# Minibinder designs against a bacterial anti-sigma factor antagonist

Target, a bacterial anti-sigma factor antagonist: MELSEKKAGKVTVLTLDGRLDASSATDFKDTIKRLIGNNEKFLVIDMKDVTFVDSTGLGGLISCLRNINKANGEIKISSLRDDVRAIFELTRLHSLFEIFHDEQTAVAHFED

Starting binder: NDDVDGDGDDELKERILRMLEELLENYGDFMKELDEFLKDIEKAIKNNDDDDDDDIDYLKKAKKRIKETKRAVHELYKEVKKLKKNLQ

Predicted starting complex, target first:
């Protein structure tokens, strides 16, 4: 899985490309911890190119939510594909995370 | 016509079911991660019991949502096990 970062005002957009699974969860979690350590705690996780998730990957996402909450930050998710969105809905993760159709809408919700 | 429409829905259903099976193969580990999140929330509630109601309400809502996720994953696990038993 490839990770890329960009800034949109106070928000950091982290784009995930590939599989959010056991092979990628550690790198994802380490990236979030580094961003928090740099006081970048307002995050959009753009998942438009995430093609597969497993329990380790979703566990990693939950771990990131835990760490953002401890830092008094906020994390939002954007652009879930239909099959991944169904997994979020079936597991009710869609009530645990704020999910937006696209990156721009997610970023806009940080502006109040 | 029917073949194209049926294939599209069936392919989406198969991808969802495949991801559900992968999710539930590690059911115990996933539930442990959610349990650790609940422990963090409960610790935060205790450490902020002298704070205002808004901070505590946020944490209580987060706790409720995590419990709802655990129940949903548990029910999915039971349904998938039931389906596998009926196919055998």
């Amino acid at each position: 899985m490839e990770l890329s970062e960009k800034k949109a005002g106070k928000v950091t957009v982290l784009t995930l490309d590939g599989r959010l699974d056991a092979s990628s969860a550690t790198d994802f979690k380490d990236t979030i911890k580094r961003l928090i350590g740099n006081n970048e705690k307002f995050l959009v996780i753009d998942m438009k190119d995430v093609t597969f998730v497993d329990s380790t990957g979703l566990g990693g996402l939950i771990s990131c939510l835990r760490n953002i909450n401890k830092a008094n930050g906020e994390i939002k998710i954007s652009s879930l594909r239909d099959d991944v969105r169904a997994i979020f809905e079936l597991t009710r993760l869609h009530s645990l995370f704020e999910i937006f159709h696209d990156e721009q809408t997610a970023v806009a919700h940080f502006e109040d | 016509n029917d073949d194209v429409d049926g294939d599209g829905d069936d392919e989406l259903k198969e991808r969802i079911l495949r991801m559900l099976e992968e999710l539930l193969e590690n059911y115990g580990d996933f539930m442990k991660e959610l349990d650790e999140f609940l422990k963090d929330i409960e610790k935060a509630i205790k450490n902020n019991d002298d704070d205002d109601d808004d901070d505590i309400d946020y944490l209580k809502k987060a706790k409720k949502r995590i419990k709802e996720t655990k129940r949903a994953v548990h029910e999915l696990y039971k349904e998938v096990k039931k389906l596998k038993k009926n196919l055998q």

All structures and mutation effects below are computed predictions, judged at the interface rather than measured.

## Methionine 19 to phenylalanine, phenylalanine 37 to glutamate

The starting binder is the first reference. Its Met19 rests on target Phe52, Asp83, Val84 and Ile87, and its Phe37 on target Ile62, Leu65 and Arg66. The predicted effect is strongly negative. No reliable complex emerges; a rigid ring at 19 or a charge against nonpolar residues at 37 could be responsible.

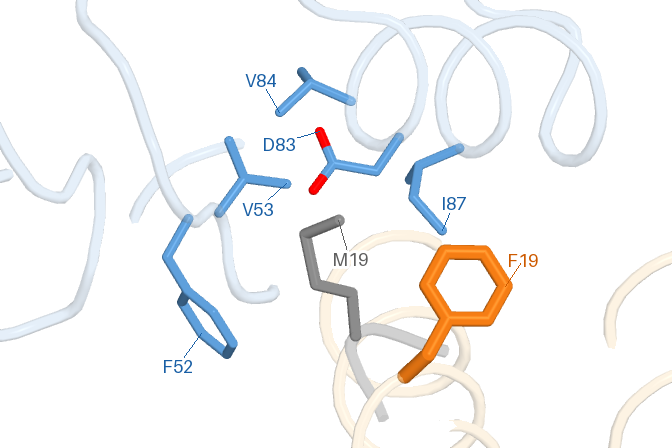
Methionine 19 to phenylalanine, overlaid on the reference pose near target Phe52 and Ile87, with the old side chain gray, the new orange and target residues blue. Here and below, any dashes link polar atoms that lie close in one sampled model; the discussion ignores those that don't recur across predictions.

## Phenylalanine 37 to leucine

Binder Phe37 covers target Ile62, Leu65 and Arg66. Replacing it is computed to be about neutral. Leucine reaches the same residues, so an aromatic ring seems unnecessary. The reference stays.

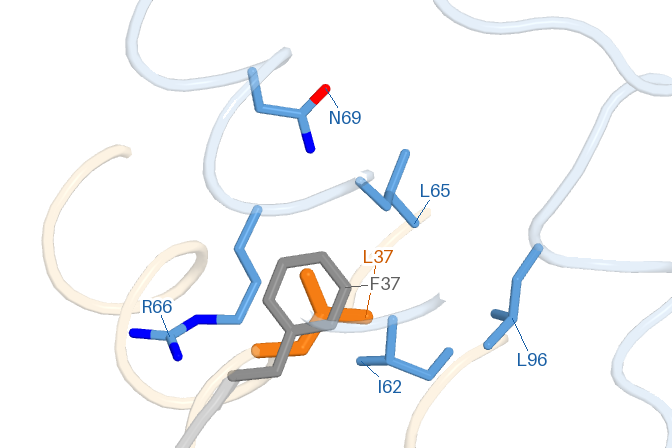
Phenylalanine 37 to leucine, beside target Ile62, Leu65 and Arg66.

## Asparagine 26 to glycine, alanine 62 to phenylalanine

Binder Asn26 hydrogen-bonds to target Ser55, while Ala62 only grazes target Leu96. The pair is computed to be strongly favorable and becomes the reference. Gly26 gives up the hydrogen bond, Phe62 lies against target Leu65 and Leu96, and binder Phe30 trades target Ile62 for Leu93. Added nonpolar burial may explain the gain, though neither mutation is tested alone.

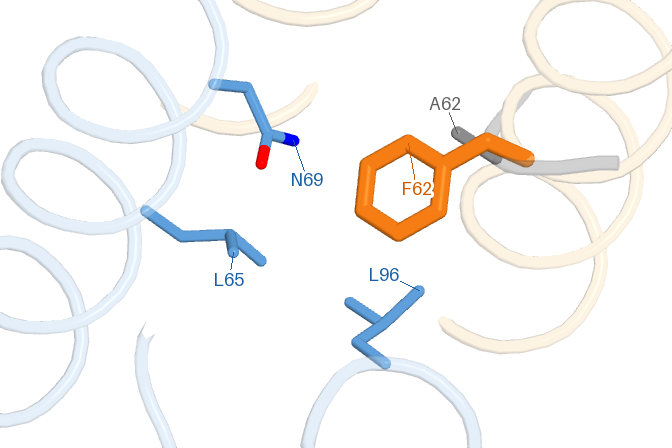
Alanine 62 to phenylalanine, beside target Leu65, Asn69 and Leu96.

## Glutamate 68 to phenylalanine, threonine 69 to valine

Binder Glu68 forms a salt bridge with target Arg92. Thr69 hydrogen-bonds to that arginine's backbone and touches target Leu93 and Leu96. The predicted effect is roughly nil, so neither mutation is kept. Both new side chains pack against Arg92, and Val69 retains the leucines, perhaps offsetting the lost polar bonds.

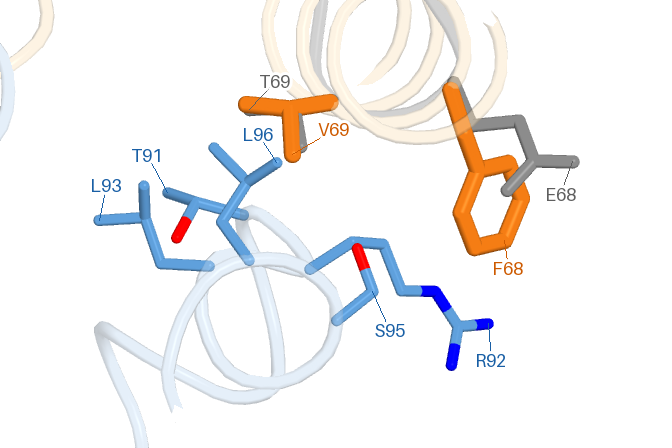
Glutamate 68 to phenylalanine and threonine 69 to valine, near target Arg92, Leu93 and Leu96.

## Leucine 12 to glutamate, alanine 72 to glutamine

Binder Leu12 sits against target Asp82 and Asp83, and Ala72 against target Thr91 and Arg92. This design is computed to be highly unfavorable. Its placement is uncertain: Glu12 may repel the aspartates, or Gln72 may lack room.

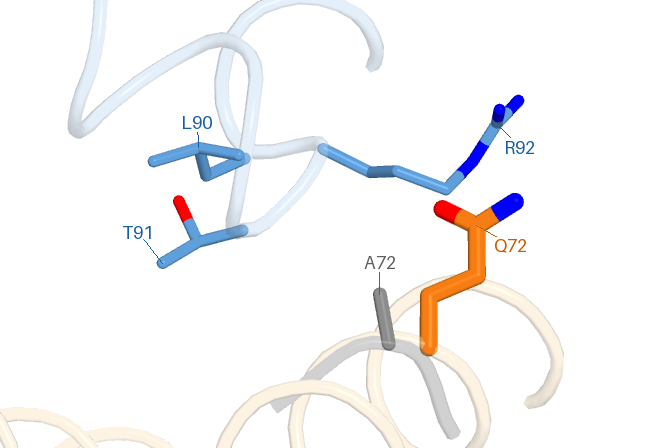
Alanine 72 to glutamine, overlaid on the reference pose near target Leu90, Thr91 and Arg92.

## Glutamate 33 to threonine, threonine 69 to leucine

Binder Glu33 lies across target Gly59 and Ile62 and pairs with Arg66; Thr69 meets target Arg92, Leu93 and Leu96. The predicted effect is negative. Thr33 only brushes the target helix, while Leu69 packs well but loses the backbone hydrogen bond. Either loss could contribute.

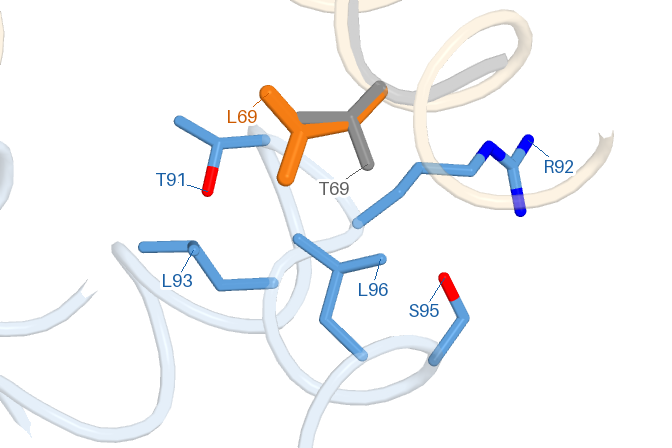
Threonine 69 to leucine, beside target Arg92, Leu93 and Leu96.

## Arginine 18 to tyrosine, aspartate 40 to leucine

Binder Arg18 just reaches target Phe52, and Asp40 forms salt bridges with target Arg66 and Lys70. Together the mutations have a large negative predicted effect. No dependable pose results. Removing the acid from a basic patch is a plausible cause, but Tyr18 cannot be excluded.

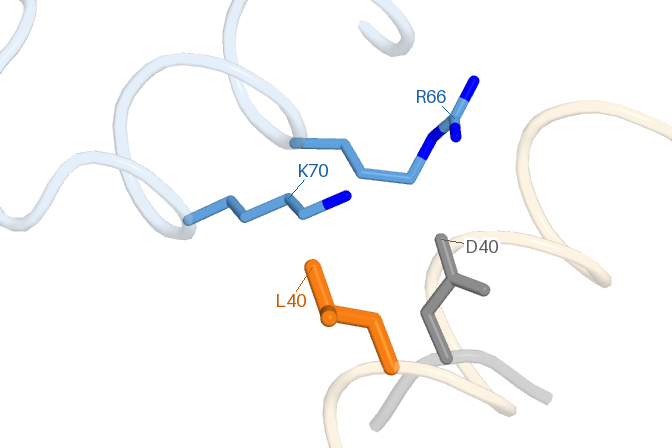
Aspartate 40 to leucine, near target Arg66 and Lys70.

## Phenylalanine 30 to tyrosine, arginine 65 to aspartate

Binder Phe30 nestles among target Ser55, Leu58, Gly59 and Leu93, and Arg65 touches target Ser95. The combination is computed to be very unfavorable. Asp65 still meets Ser95, but Tyr30 loses Ser55 and Leu93, and binder Thr69 also leaves Leu93. The hydroxyl may disturb this largely nonpolar site.

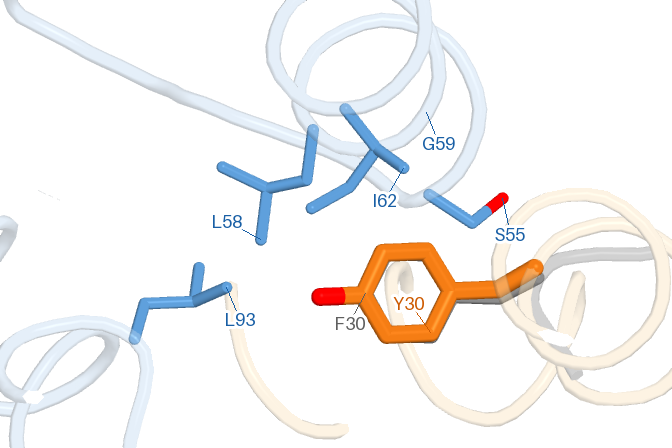
Phenylalanine 30 to tyrosine, among target Leu58, Gly59 and Leu93.

## Isoleucine 16 to alanine, glutamate 36 to arginine

Binder Ile16 contacts target Asp83 and Ala86, while Glu36 skims target Arg66. The predicted effect is sharply negative. Ala16 makes no lasting contact, and binder Leu12 and Arg15 also part from the target's aspartates. This end of the helix may need Ile16's bulk, although Arg36 also brings like charges together.

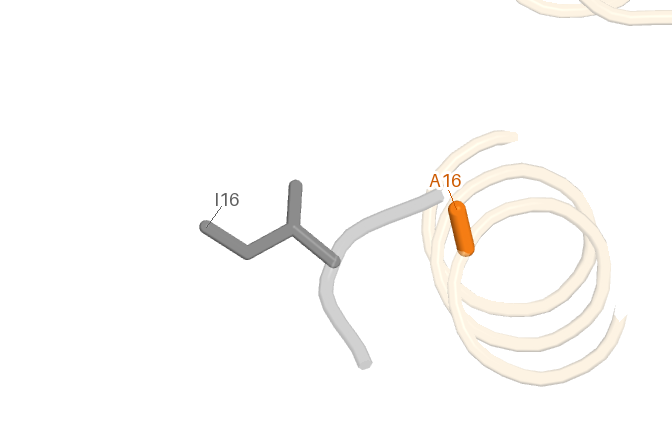
Isoleucine 16 to alanine, with the old binder overlaid on the new pose and no target residue near enough to draw.

## Methionine 19 to isoleucine, phenylalanine 37 to glutamate

Binder Met19 fits among target Phe52, Val53, Asp83, Val84 and Ile87; Phe37 covers target Ile62, Leu65 and Arg66. These mutations are computed to be strongly unfavorable. The complex is unresolved, as in the earlier design with Glu37. That shared charge is a suspect, so the cost of branching at 19 is unknown.

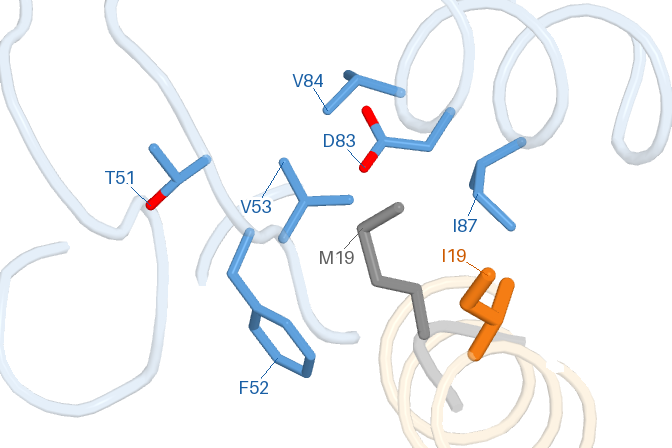
Methionine 19 to isoleucine, overlaid on the reference pose near target Phe52, Val84 and Ile87.

## Glutamate 33 to aspartate

Binder Glu33 spans target Gly59 and Ile62 to reach Arg66. Shortening it has a strongly negative predicted effect. No convincing pose remains, suggesting that charge without reach is insufficient.

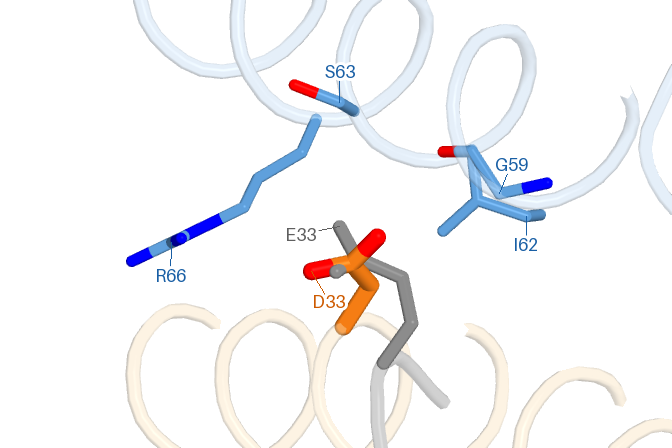
Glutamate 33 to aspartate, near target Gly59, Ile62 and Arg66.

## Arginine 18 to leucine, glutamate 68 to histidine

Binder Arg18 grazes target Phe52, and Glu68 pairs with target Arg92. The design is computed to be unfavorable by a wide margin. Leu18 has no stable contact, His68 hardly reaches Arg92, and binder Leu12 and Arg15 leave the target's aspartates. Since an earlier design tolerates losing Glu68, the mutation at 18 may matter more, though the contacts do not show why.

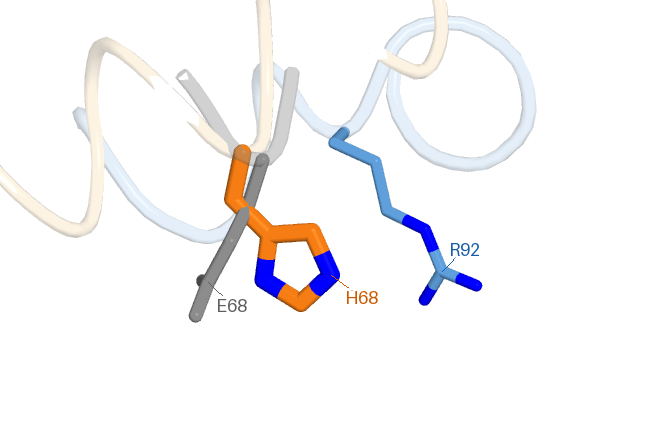
Glutamate 68 to histidine, beside target Arg92.

## Glutamate 33 to leucine

Binder Glu33 combines packing on target Gly59 and Ile62 with a salt bridge to Arg66. The predicted effect is large and negative. The binder finds no reliable placement. Taken with threonine and aspartate, this suggests a preference for a long, unbranched side chain with a polar tip.

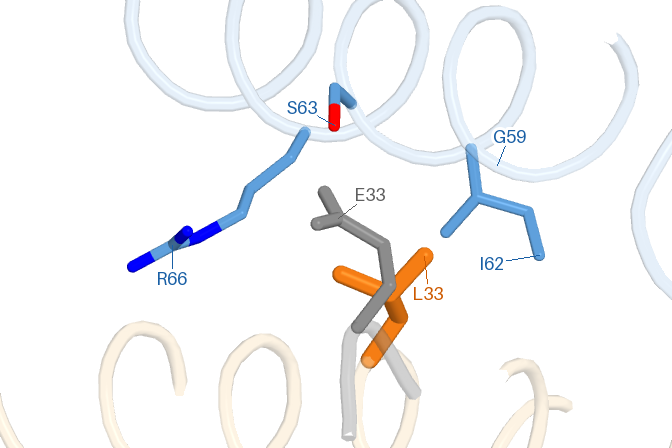
Glutamate 33 to leucine, near target Gly59, Ile62 and Arg66.

## Phenylalanine 30 to tyrosine

Binder Phe30 touches target Ser55, Leu58, Gly59 and Leu93. On its own, the mutation is computed to be highly unfavorable. Tyr30 and binder Thr69 both lose Leu93, and binder Leu76 loses target Thr91. The hydroxyl probably disrupts packing across both binder helices, which could account for the earlier Tyr30 result.

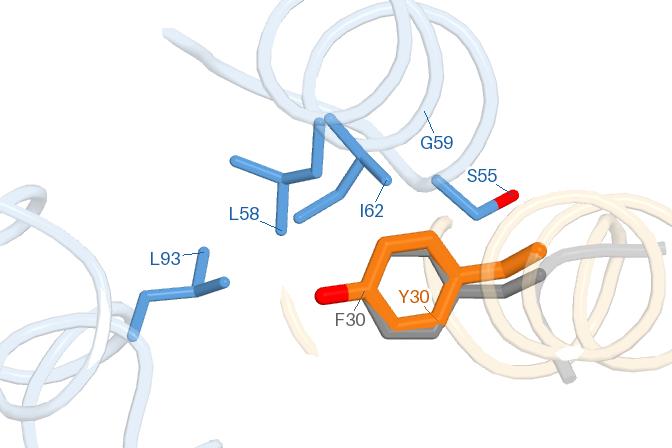
Phenylalanine 30 to tyrosine, among target Ser55, Leu58, Gly59 and Leu93.

## Phenylalanine 37 to tyrosine

Binder Phe37 lies on target Ile62, Leu65 and Arg66. Adding a hydroxyl gives a strongly negative predicted effect. The pose becomes uncertain, possibly because this site accepts neither extra length nor polarity.

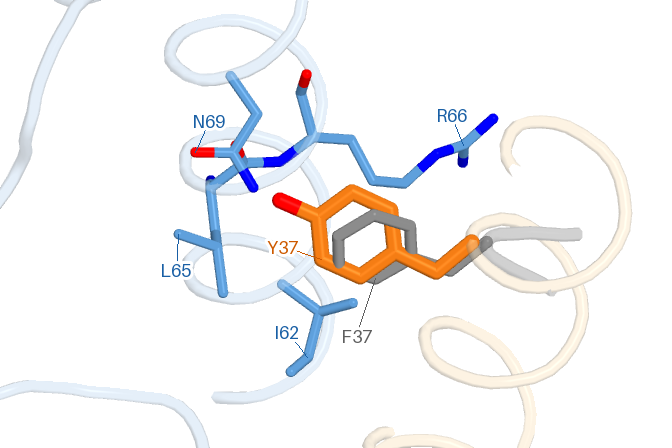
Phenylalanine 37 to tyrosine, overlaid on the reference pose near target Ile62, Leu65 and Arg66.

## Phenylalanine 37 to leucine, with Gly26 and Phe62 present

Binder Phe37 again starts against target Ile62, Leu65 and Arg66. Here the mutation is computed to be favorable, and this design becomes the reference. Leu37 keeps those contacts, although binder Glu33 loses its salt bridge to Arg66. The same mutation is neutral in the starting binder, so the smaller side chain may ease crowding with binder Phe62 near target Leu65.

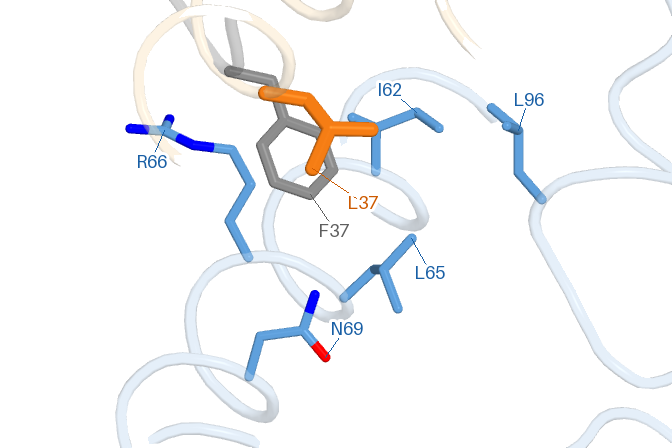
Phenylalanine 37 to leucine, beside target Ile62, Leu65, Arg66 and Leu96.

## Leucine 23 to isoleucine

Binder Leu23 rests on target Ser55. The predicted effect is essentially neutral, and leucine stays. Ile23 instead meets target Asp54, Leu58 and Ile87, and binder Glu68 regains its salt bridge to Arg92. These contacts do not explain the lack of a gain.

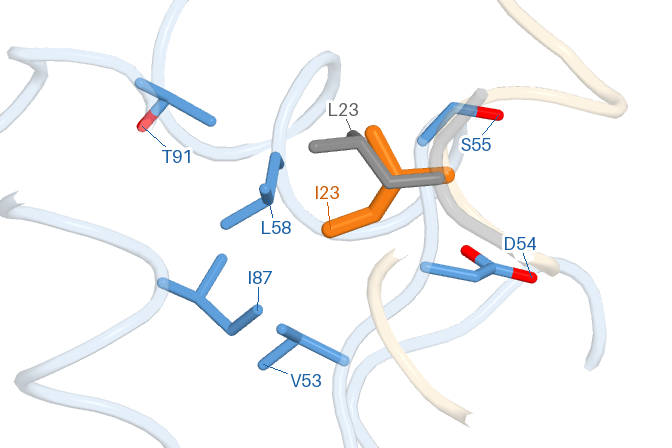
Leucine 23 to isoleucine, near target Asp54, Ser55, Leu58 and Ile87.

## What the predictions favor

The best design carries asparagine 26 to glycine, phenylalanine 37 to leucine and alanine 62 to phenylalanine. It has a confidently modelled interface and is computed to be far more favorable than the start.

Final binder: NDDVDGDGDDELKERILRMLEELLEGYGDFMKELDELLKDIEKAIKNNDDDDDDDIDYLKKFKKRIKETKRAVHELYKEVKKLKKNLQ

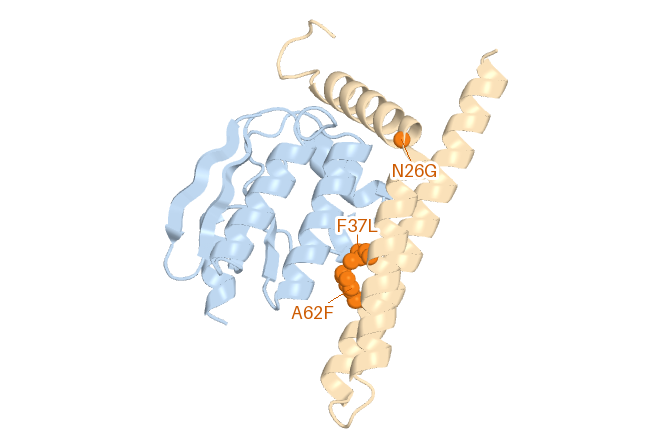
The final complex, with the target pale blue, the binder pale orange and the mutated side chains as orange spheres.

The predictions favor a nonpolar core: binder Phe30 against target Leu58, Gly59 and Leu93, Leu37 against Ile62 and Leu65, and Phe62 (tested only alongside Gly26) against Leu96. They also favor glutamate's length at binder position 33, even without its salt bridge.

Paired mutations give weaker support for keeping binder Leu12, Ile16 and Met19 around target Asp83, Arg18 near target Phe52, a small residue at 72 against target Thr91, and Asp40 facing target Arg66 and Lys70. Binder positions 23, 68 and 69 tolerate some nonpolar replacements.

The clearest things to avoid are tyrosine at binder position 30 or 37 and aspartate or leucine at 33. Glutamate at 37 and like charges facing the target's charged patches also appear only in designs computed to be unfavorable.